Tuning a nanobody against an acyl carrier protein

The target is the acyl carrier protein from Chengkuizengella: MEQFQMIVLELLSEEGCGVLPKEEIILSNRFIDLGFDSLKFAEFLIHLENRTGKEIPDEVLNLSLEESVEQFQKIIFSKYKG

The starting nanobody, numbered sequentially along its chain, is: EVQLVESGGGLVQPGGSLRLSCTTSTSFFKFLAGGWYRQAPGKQRELVASISRRGSTNYADSMKGRFTISRDNARNTVFLEMNNLTTEDTAVYYCNALLKVLRDSALDYWGQGTQVTVSS

This is the structural model for those sequences.
């Protein structure tokens, strides 16, 4: 769980696909606020799969850029808790 | 940016076969849906076959049984196997890719087309 969250923060940050230092990212940030577009979001998902070895749930592909990191994490954790 | 590079077109005799390839230049190919369309002179562009990101296929009724679409995610490539070709299959064939990873966004990419000519 903590390793997964650190990977997510890194990939959402300027070290990955986003524009903010990872220390400035909070759960209420929206993907649009983090500098994401459709292409960056697709890249984020592929890097996340590669780094974690876990398949991205289809529900993630129906998010909007106006939805938050928290909403993304809720989908992921609900699917991975099985 | 996504670039689609088509290959495999050409001249073939009736009854022959061709394999078209469409290779993309992106790290997120596994999130793309793929497709092949064709346009004969004086006709509208029509769907030939499509394949979802997970491999589910769909074919135009006139192509069923003769054409097979497939994908190789390791090589970022979508294929169209065309068998039992007739002169009616003569057209420019276009590769298509669709990125739909967000609810209100769809990005559509097209190749330049490859000519398939079925002639004696």
């Amino acid at each position: 769980m903590e390793q997964f969250q650190m990977i997510v923060l890194e990939l959402l940050s300027e070290e990955g696909c986003g524009v903010l230092p990872k220390e400035e990212i909070i759960l209420s940030n929206r993907f649009i606020d983090l500098g994401f577009d459709s292409l960056k979001f697709a890249e984020f998902l592929i890097h996340l799969e590669n780094r974690t070895g876990k398949e991205i749930p289809d529900e993630v592909l129906n998010l909007s850029l106006e939805e938050s990191v928290e909403q993304f994490q809720k989908i992921i954790f609900s699917k991975y808790k099985g | 940016e996504v670039q689609l590079v088509e290959s495999g077109g050409g001249l073939v005799q009736p009854g022959g076969s061709l394999r078209l390839s469409c290779t993309t230049s992106t790290s997120f190919f596994k999130f793309l849906a793929g497709g092949w369309y064709r346009q004969a002179p004086g006709k509208q562009r029509e769907l030939v076959a499509s394949i979802s990101r997970r491999g589910s296929t769909n074919y135009a009724d006139s192509m069923k049984g003769r054409f097979t679409i497939s994908r190789d995610n390791a090589r970022n490539t979508v294929f169209l196997e065309m068998n039992n070709l007739t002169t009616e299959d003569t057209a420019v064939y276009y590769c298509n890719a669709l990125l739909k990873v967000l609810r209100d966004s769809a990005l559509d990419y097209w190749g330049q087309g490859t000519q398939v000519t079925v002639s004696s």

All structures and binding changes here come from computer predictions, not from measurements.

Does Y109F increase binding, decrease it or leave it unchanged? Predicted binding increases, and this variant becomes the current lead. Position 109, in the binder's CDR3 loop, only grazes the target's L39 with either ring, while the binder's L107 gains a contact with target S38. Dropping the hydroxyl may suit a greasy neighbor like L39, but the contacts offer little explanation.

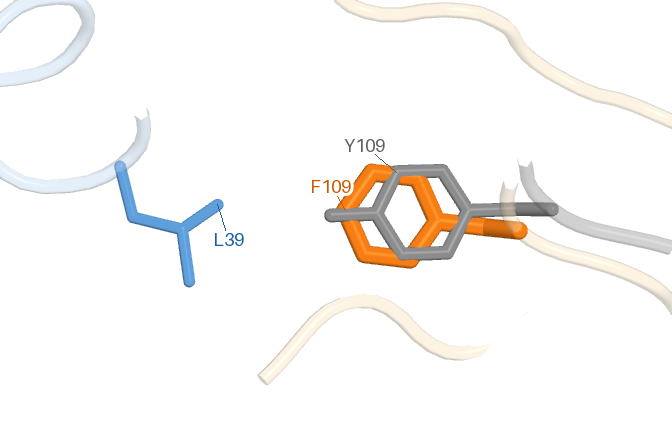
Y109F beside target L39, with the old side chain in gray, the new one in orange and target residues in blue. Each close-up shows one of several predicted models, with close polar atoms joined by dashes; the description keeps to bonds found in a majority of the models.

How should F31M+R103N rank against the current lead? Far below it, by prediction. In CDR1, F31 rests against the target's L45, I46 and L61, and methionine trades L45 for A42. In CDR3, asparagine keeps R103's backbone hydrogen bond with target L63, but loses the salt bridge to E67 and the hydrogen bond to N62's backbone. Binder S105 also lets go of target S38. Either mutation could be responsible.

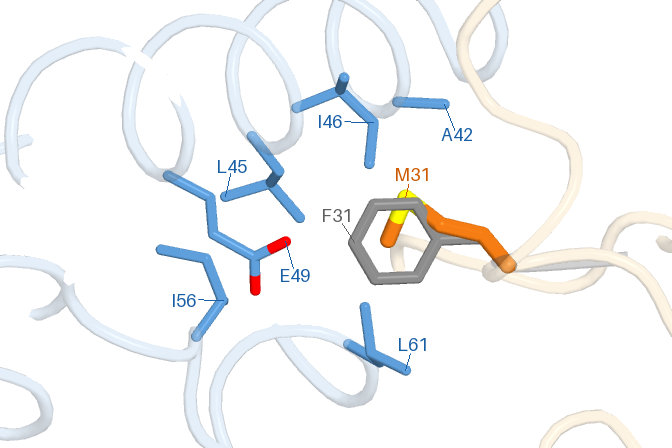
F31M among target A42, L45, I46 and L61.

Does L107R strengthen or weaken the association? It is predicted to weaken it. The binder's L107 lies against target S38 and L39, whereas arginine keeps only L39 and finds no salt bridge. The hydrogen bond from binder S105 to S38 disappears too. In this setting, the new charge seems to earn nothing in return for the lost contacts.

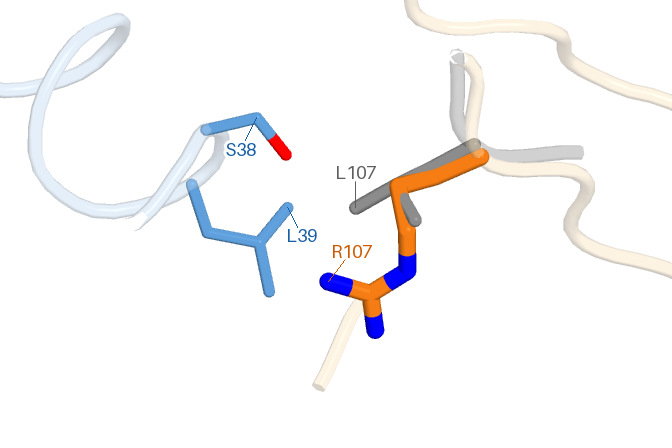
L107R next to target S38 and L39.

What does L102Q+R103L do to binding? Predicted binding drops sharply, and the model cannot place the binder reliably. In the current lead, CDR3's L102 nestles against target S38, F41, S64 and L65, while R103 bonds with N62, L63 and E67. Making the greasy residue polar and the charged one greasy plausibly mismatches both sites, though their effects cannot be separated.

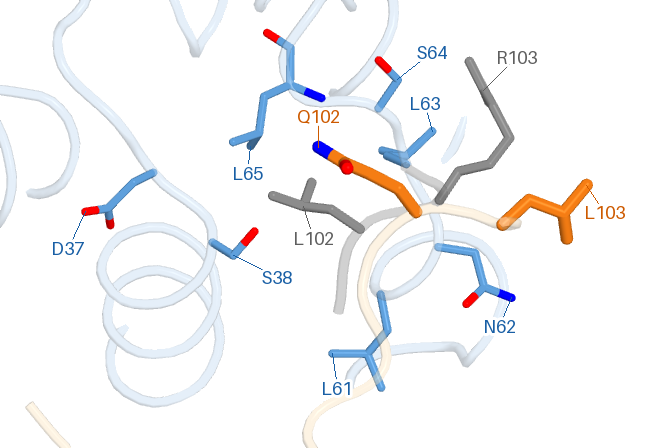
L102Q+R103L with target S38 and the stretch from L61 to L65.

Where does F31L stand relative to the current lead? About level in the prediction, so F31 stays. Leucine preserves the binder's contacts with target L45 and I46, giving up L61 and picking up A42. This hydrophobic patch apparently does not require an aromatic ring, since a smaller greasy side chain serves about as well.

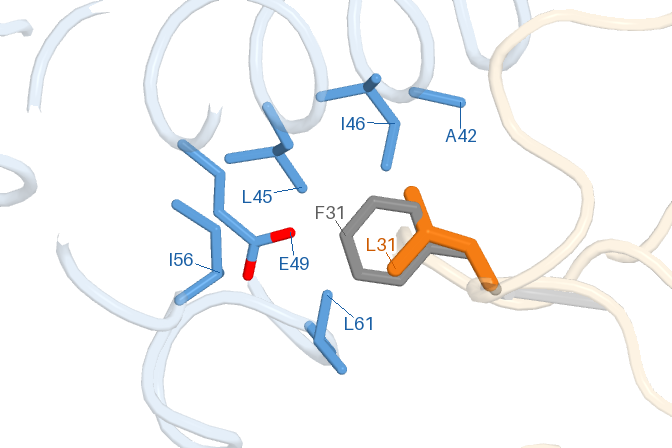
F31L among target A42, L45, I46 and L61.

Is the association stronger or weaker with R103P+L107P? Weaker, according to the model. The binder's P103 merely brushes target L61 and N62, and R103's hydrogen bonds and salt bridge are gone. P107 has no lasting contact where leucine met target S38 and L39. Proline restricts the backbone and has no amide hydrogen to donate, so the pair may also reshape CDR3.

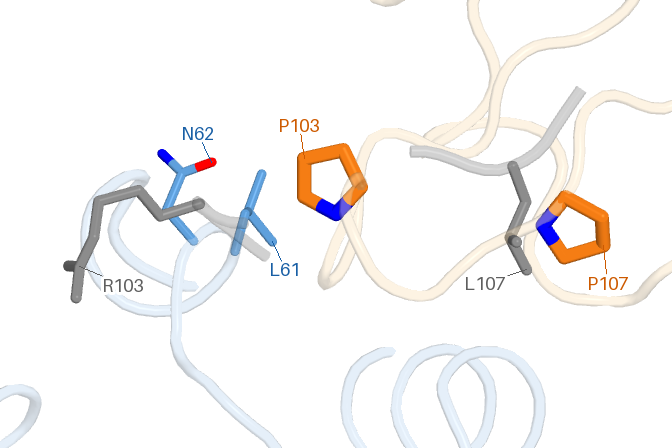
R103P+L107P near target L61 and N62, with the old binder laid onto the new pose.

Does D104K raise binding, lower it or leave it alone? It lowers predicted binding substantially. D104, in CDR3, only skims target S64, and lysine makes no consistent contact at all. Its neighbors shift, with binder V101 losing target A42, L102 losing S64 and R103 no longer resting on N62, despite new backbone hydrogen bonds elsewhere. The aspartate may help hold the loop's shape, which would explain why so light a contact matters.

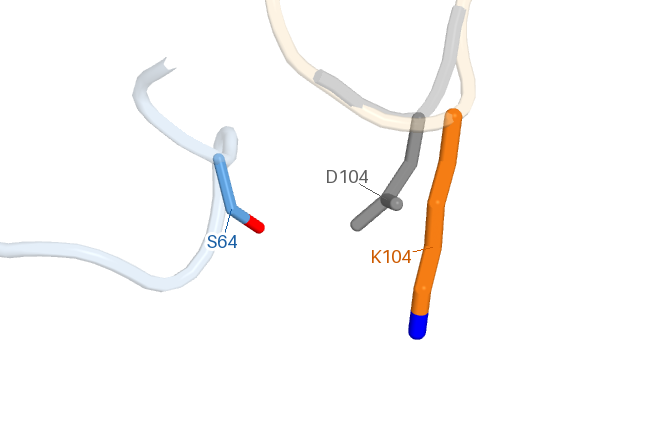
D104K beside target S64.

How does R103P alone compare with the current lead? It is predicted to rank far below, with no dependable binding pose. Proline can supply neither R103's charge for target E67 nor its hydrogen bond donors for the target backbone around N62 and L63, a likely reason for the loss. The contacts do not explain why the earlier double proline variant suffers less.

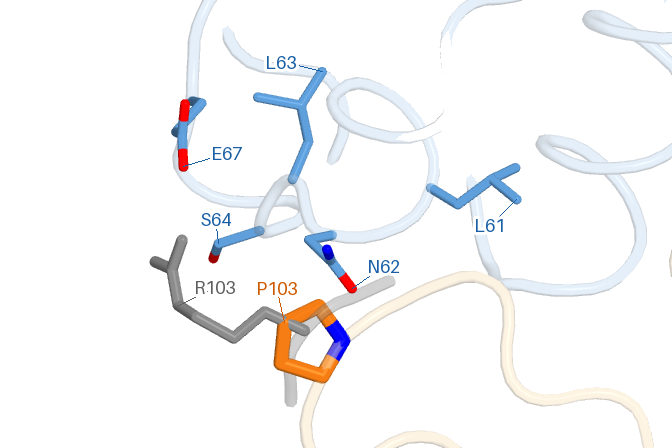
R103P with target N62, L63, S64 and E67.

Does V101F+L107Q tighten or loosen the association? The model expects it to loosen considerably. The binder's V101 sits against target F41, A42 and L61, and phenylalanine keeps these while reaching L45. Meanwhile, Q107 only grazes target S38 and L39, and binder L102 and R103 lose some packing. The ring may crowd the loop, or the polar glutamine may be a poor substitute for leucine. Extra reach, in any case, does not guarantee a better design.

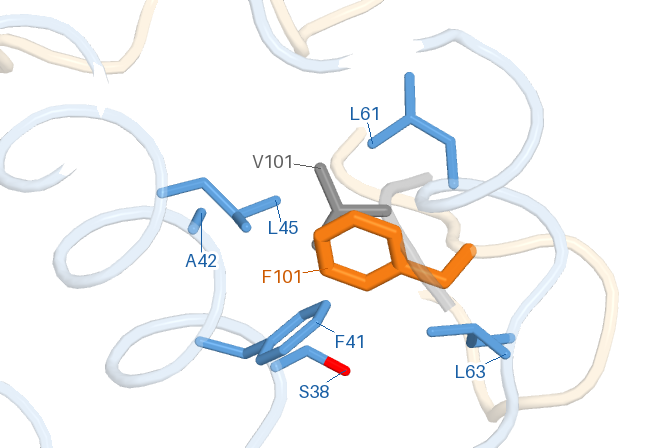
V101F among target F41, A42, L45 and L61.

Which way does T26H+F28L move binding? Steeply down, in the prediction. Both positions are in CDR1. T26 has no persistent contact, and histidine just brushes target E43. F28 spreads over target L39, A42, E43 and I46, but leucine no longer reaches I46. Binder L99 and L107 also lose target S38. Reduced coverage of the helix is a plausible cause, although H26 may contribute.

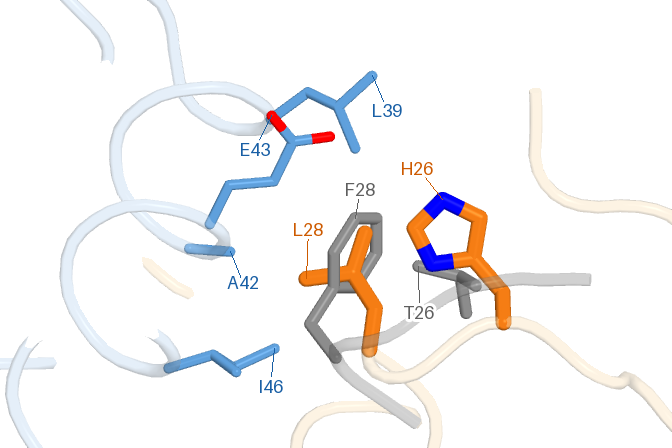
T26H+F28L along target L39, A42, E43 and I46.

How should S105D+L107R rank against the current lead? Above it, by prediction, and it takes over as the lead. Where binder S105 simply hydrogen bonds to target S38, D105 forms a web of bonds involving both that serine's side chain and its backbone, and also leans on L65. R107 exchanges leucine's packing for a salt bridge with target D37, and binder D104 now hydrogen bonds to target S64.

Because L107R alone fares worse on the same background, S105D is what turns the result around. The aspartate probably anchors the loop so that arginine can reach D37, though S105D is never tested by itself.

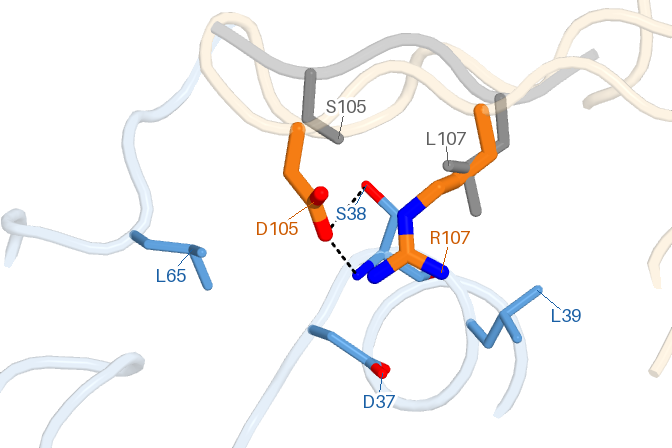
S105D+L107R with target D37, S38, L39 and L65.

Does F31I+K100R strengthen or weaken the association? It is predicted to weaken it greatly, leaving the binder's position uncertain. In the current lead, F31 covers target L45, I46 and L61, while K100 in CDR3 hardly reaches L61. Leucine is tolerated at 31, so lost aromaticity is an unlikely explanation. Isoleucine's branch near the backbone may fit badly, or the bulkier arginine may disturb CDR3.

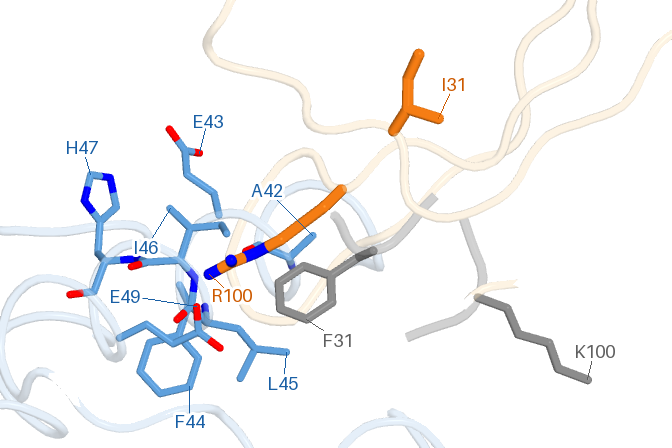
F31I+K100R near target L45, I46 and E49, with the variant laid onto the earlier design's pose.

Does binding rise, fall or hold with L102W+D104M? It falls a long way in the model, which finds no convincing arrangement for the complex. Binder L102 fits among target S38, F41, L63 and L65, and D104 by now hydrogen bonds with S64 and the backbone of L65. Tryptophan may be too large for the leucine's space, and methionine is a poor replacement for a hydrogen-bonding carboxylate.

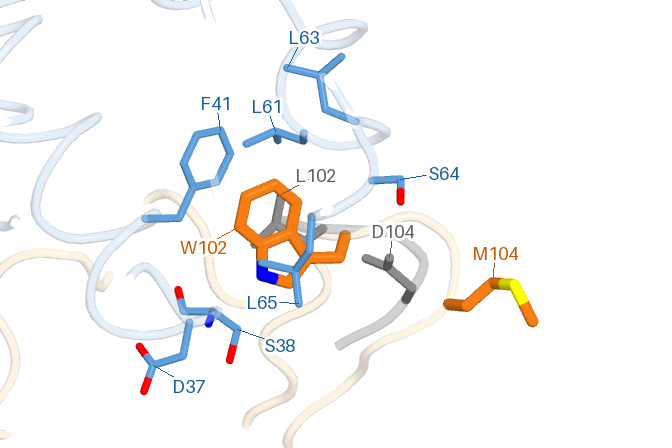
L102W+D104M with target S38, F41, L63, S64 and L65.

Where does R54K+L99V land relative to the current lead? Far beneath it in predicted binding, without a trustworthy pose. R54, in CDR2, forms salt bridges with target E55 and D58, and L99, in CDR3, touches target S38, L39 and A42. Both mutations look conservative, but lysine lacks arginine's broad charged head and valine has less reach than leucine. Either difference might account for the drop.

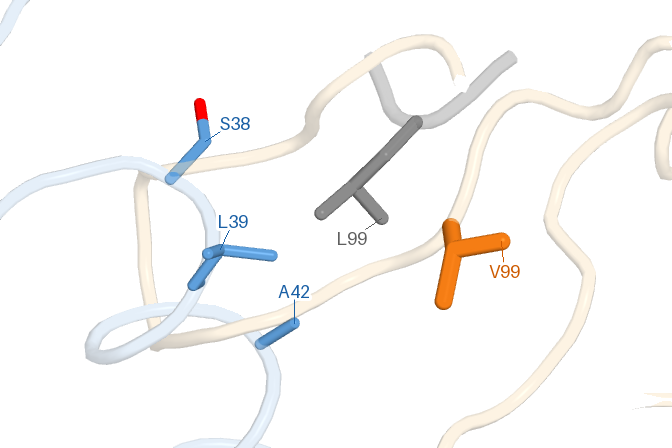
L99V beside target S38, L39 and A42, with the variant laid onto the earlier design's pose.

Is the association strengthened or weakened by L102Y+D104G? The prediction has it much weakened, again with no clear placement of the binder. Tyrosine brings a larger, partly polar ring to the site that L102 fills beside target F41, L63 and L65. Glycine removes the side chain that D104 offers to target S64 and makes the loop more flexible. As before, the two positions change together, so neither can take the blame alone.

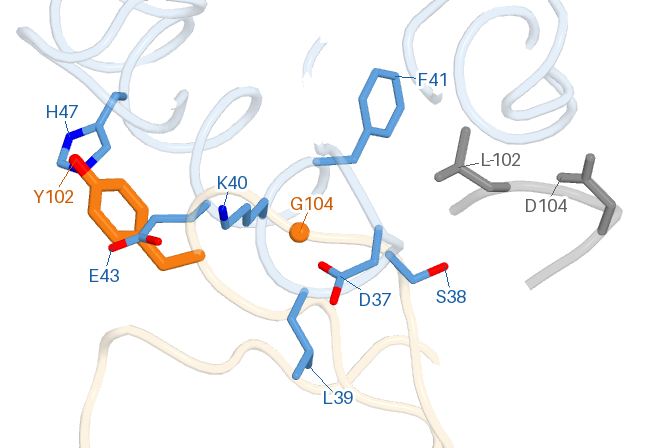
L102Y+D104G with target D37, S38, L39 and F41, the variant laid onto the earlier design's pose.

What effect does K30L have on binding? A predicted decrease. The binder's K30, in CDR1, does double duty, laying its carbon chain against target I46 and pairing its charge with E49. Leucine retains only the I46 contact, and binder R103 and D104 also shed some contacts along target L63 to L65. The missing salt bridge is the simplest explanation.

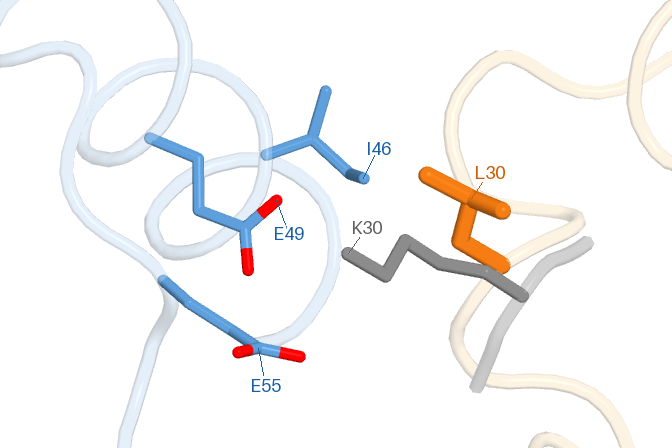
K30L with target I46, E49 and E55.

How does F31Y+K100I rank against the current lead? Above it in the prediction, so both mutations are kept. The binder's Y31 preserves phenylalanine's contacts with target L45, I46 and L61, and its hydroxyl adds a hydrogen bond to E49. I100, like the lysine before it, only skims target L61. The new hydrogen bond is the visible gain, but isoleucine could also help by influencing the loop, and neither mutation is tested alone.

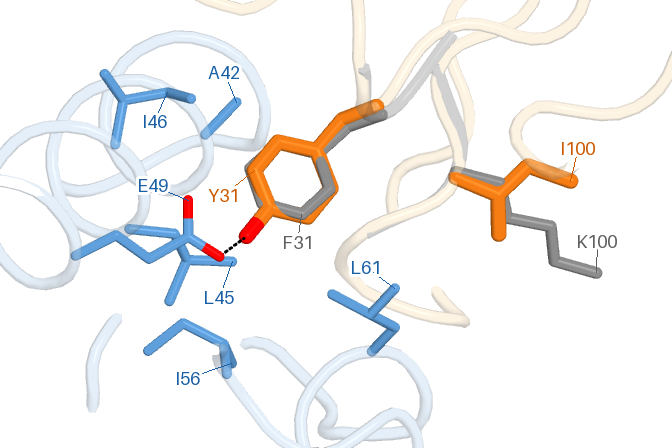
F31Y+K100I with target L45, I46, E49 and L61.

The best design overall carries F31Y+K100I+S105D+L107R+Y109F. It is predicted to bind far better than the starting nanobody, and its interface is modelled with confidence.

Its sequence is: EVQLVESGGGLVQPGGSLRLSCTTSTSFFKYLAGGWYRQAPGKQRELVASISRRGSTNYADSMKGRFTISRDNARNTVFLEMNNLTTEDTAVYYCNALLIVLRDDARDFWGQGTQVTVSS

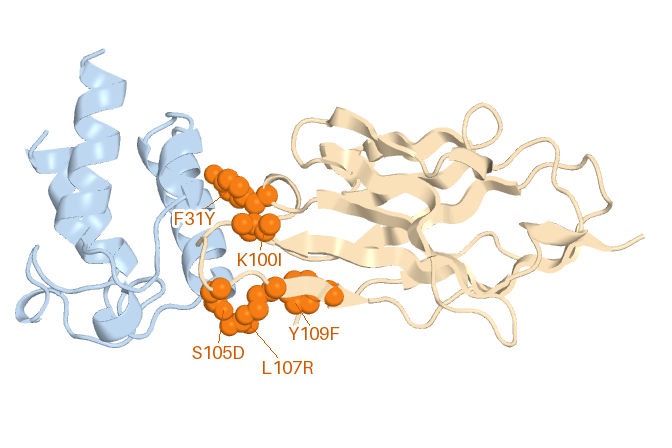
The whole final complex, with the target in pale blue, the binder in pale orange and the side chains that differ from the start as orange spheres.

For this target, the predictions favor a hydrophobic center bordered by well-placed polar groups. The binder's F28, L99, V101 and L102 cover the surface formed by target L39, F41, A42, I46, L61, L63 and L65, with F109 alongside L39. Position 31 takes phenylalanine or leucine, and the best design uses tyrosine, which covers the greasy patch while reaching target E49.

Around that center, the predictions favor positive side chains facing the target's acids: binder K30 with target E49, R53 and R54 with D58, R54 also with E55, and R103 with E67. R103 grips the target backbone at N62 and L63 as well. Aspartates at binder positions 104 and 105 suit the hydroxyls and backbone around target S64 and S38, and arginine at 107 reaches target D37 in the company of D105.

The clearest things to avoid are proline at binder position 103, lysine at 104, leucine at 30, and arginine at 107 while 105 is still serine. Variants with larger rings at 101 or 102, or smaller side chains at 28 or 99, are also predicted to bind much worse, though each carries a second mutation. Above all, the predictions discourage adding positive charge just anywhere on a binder for this acidic target, and favor placing it where it can meet a specific partner.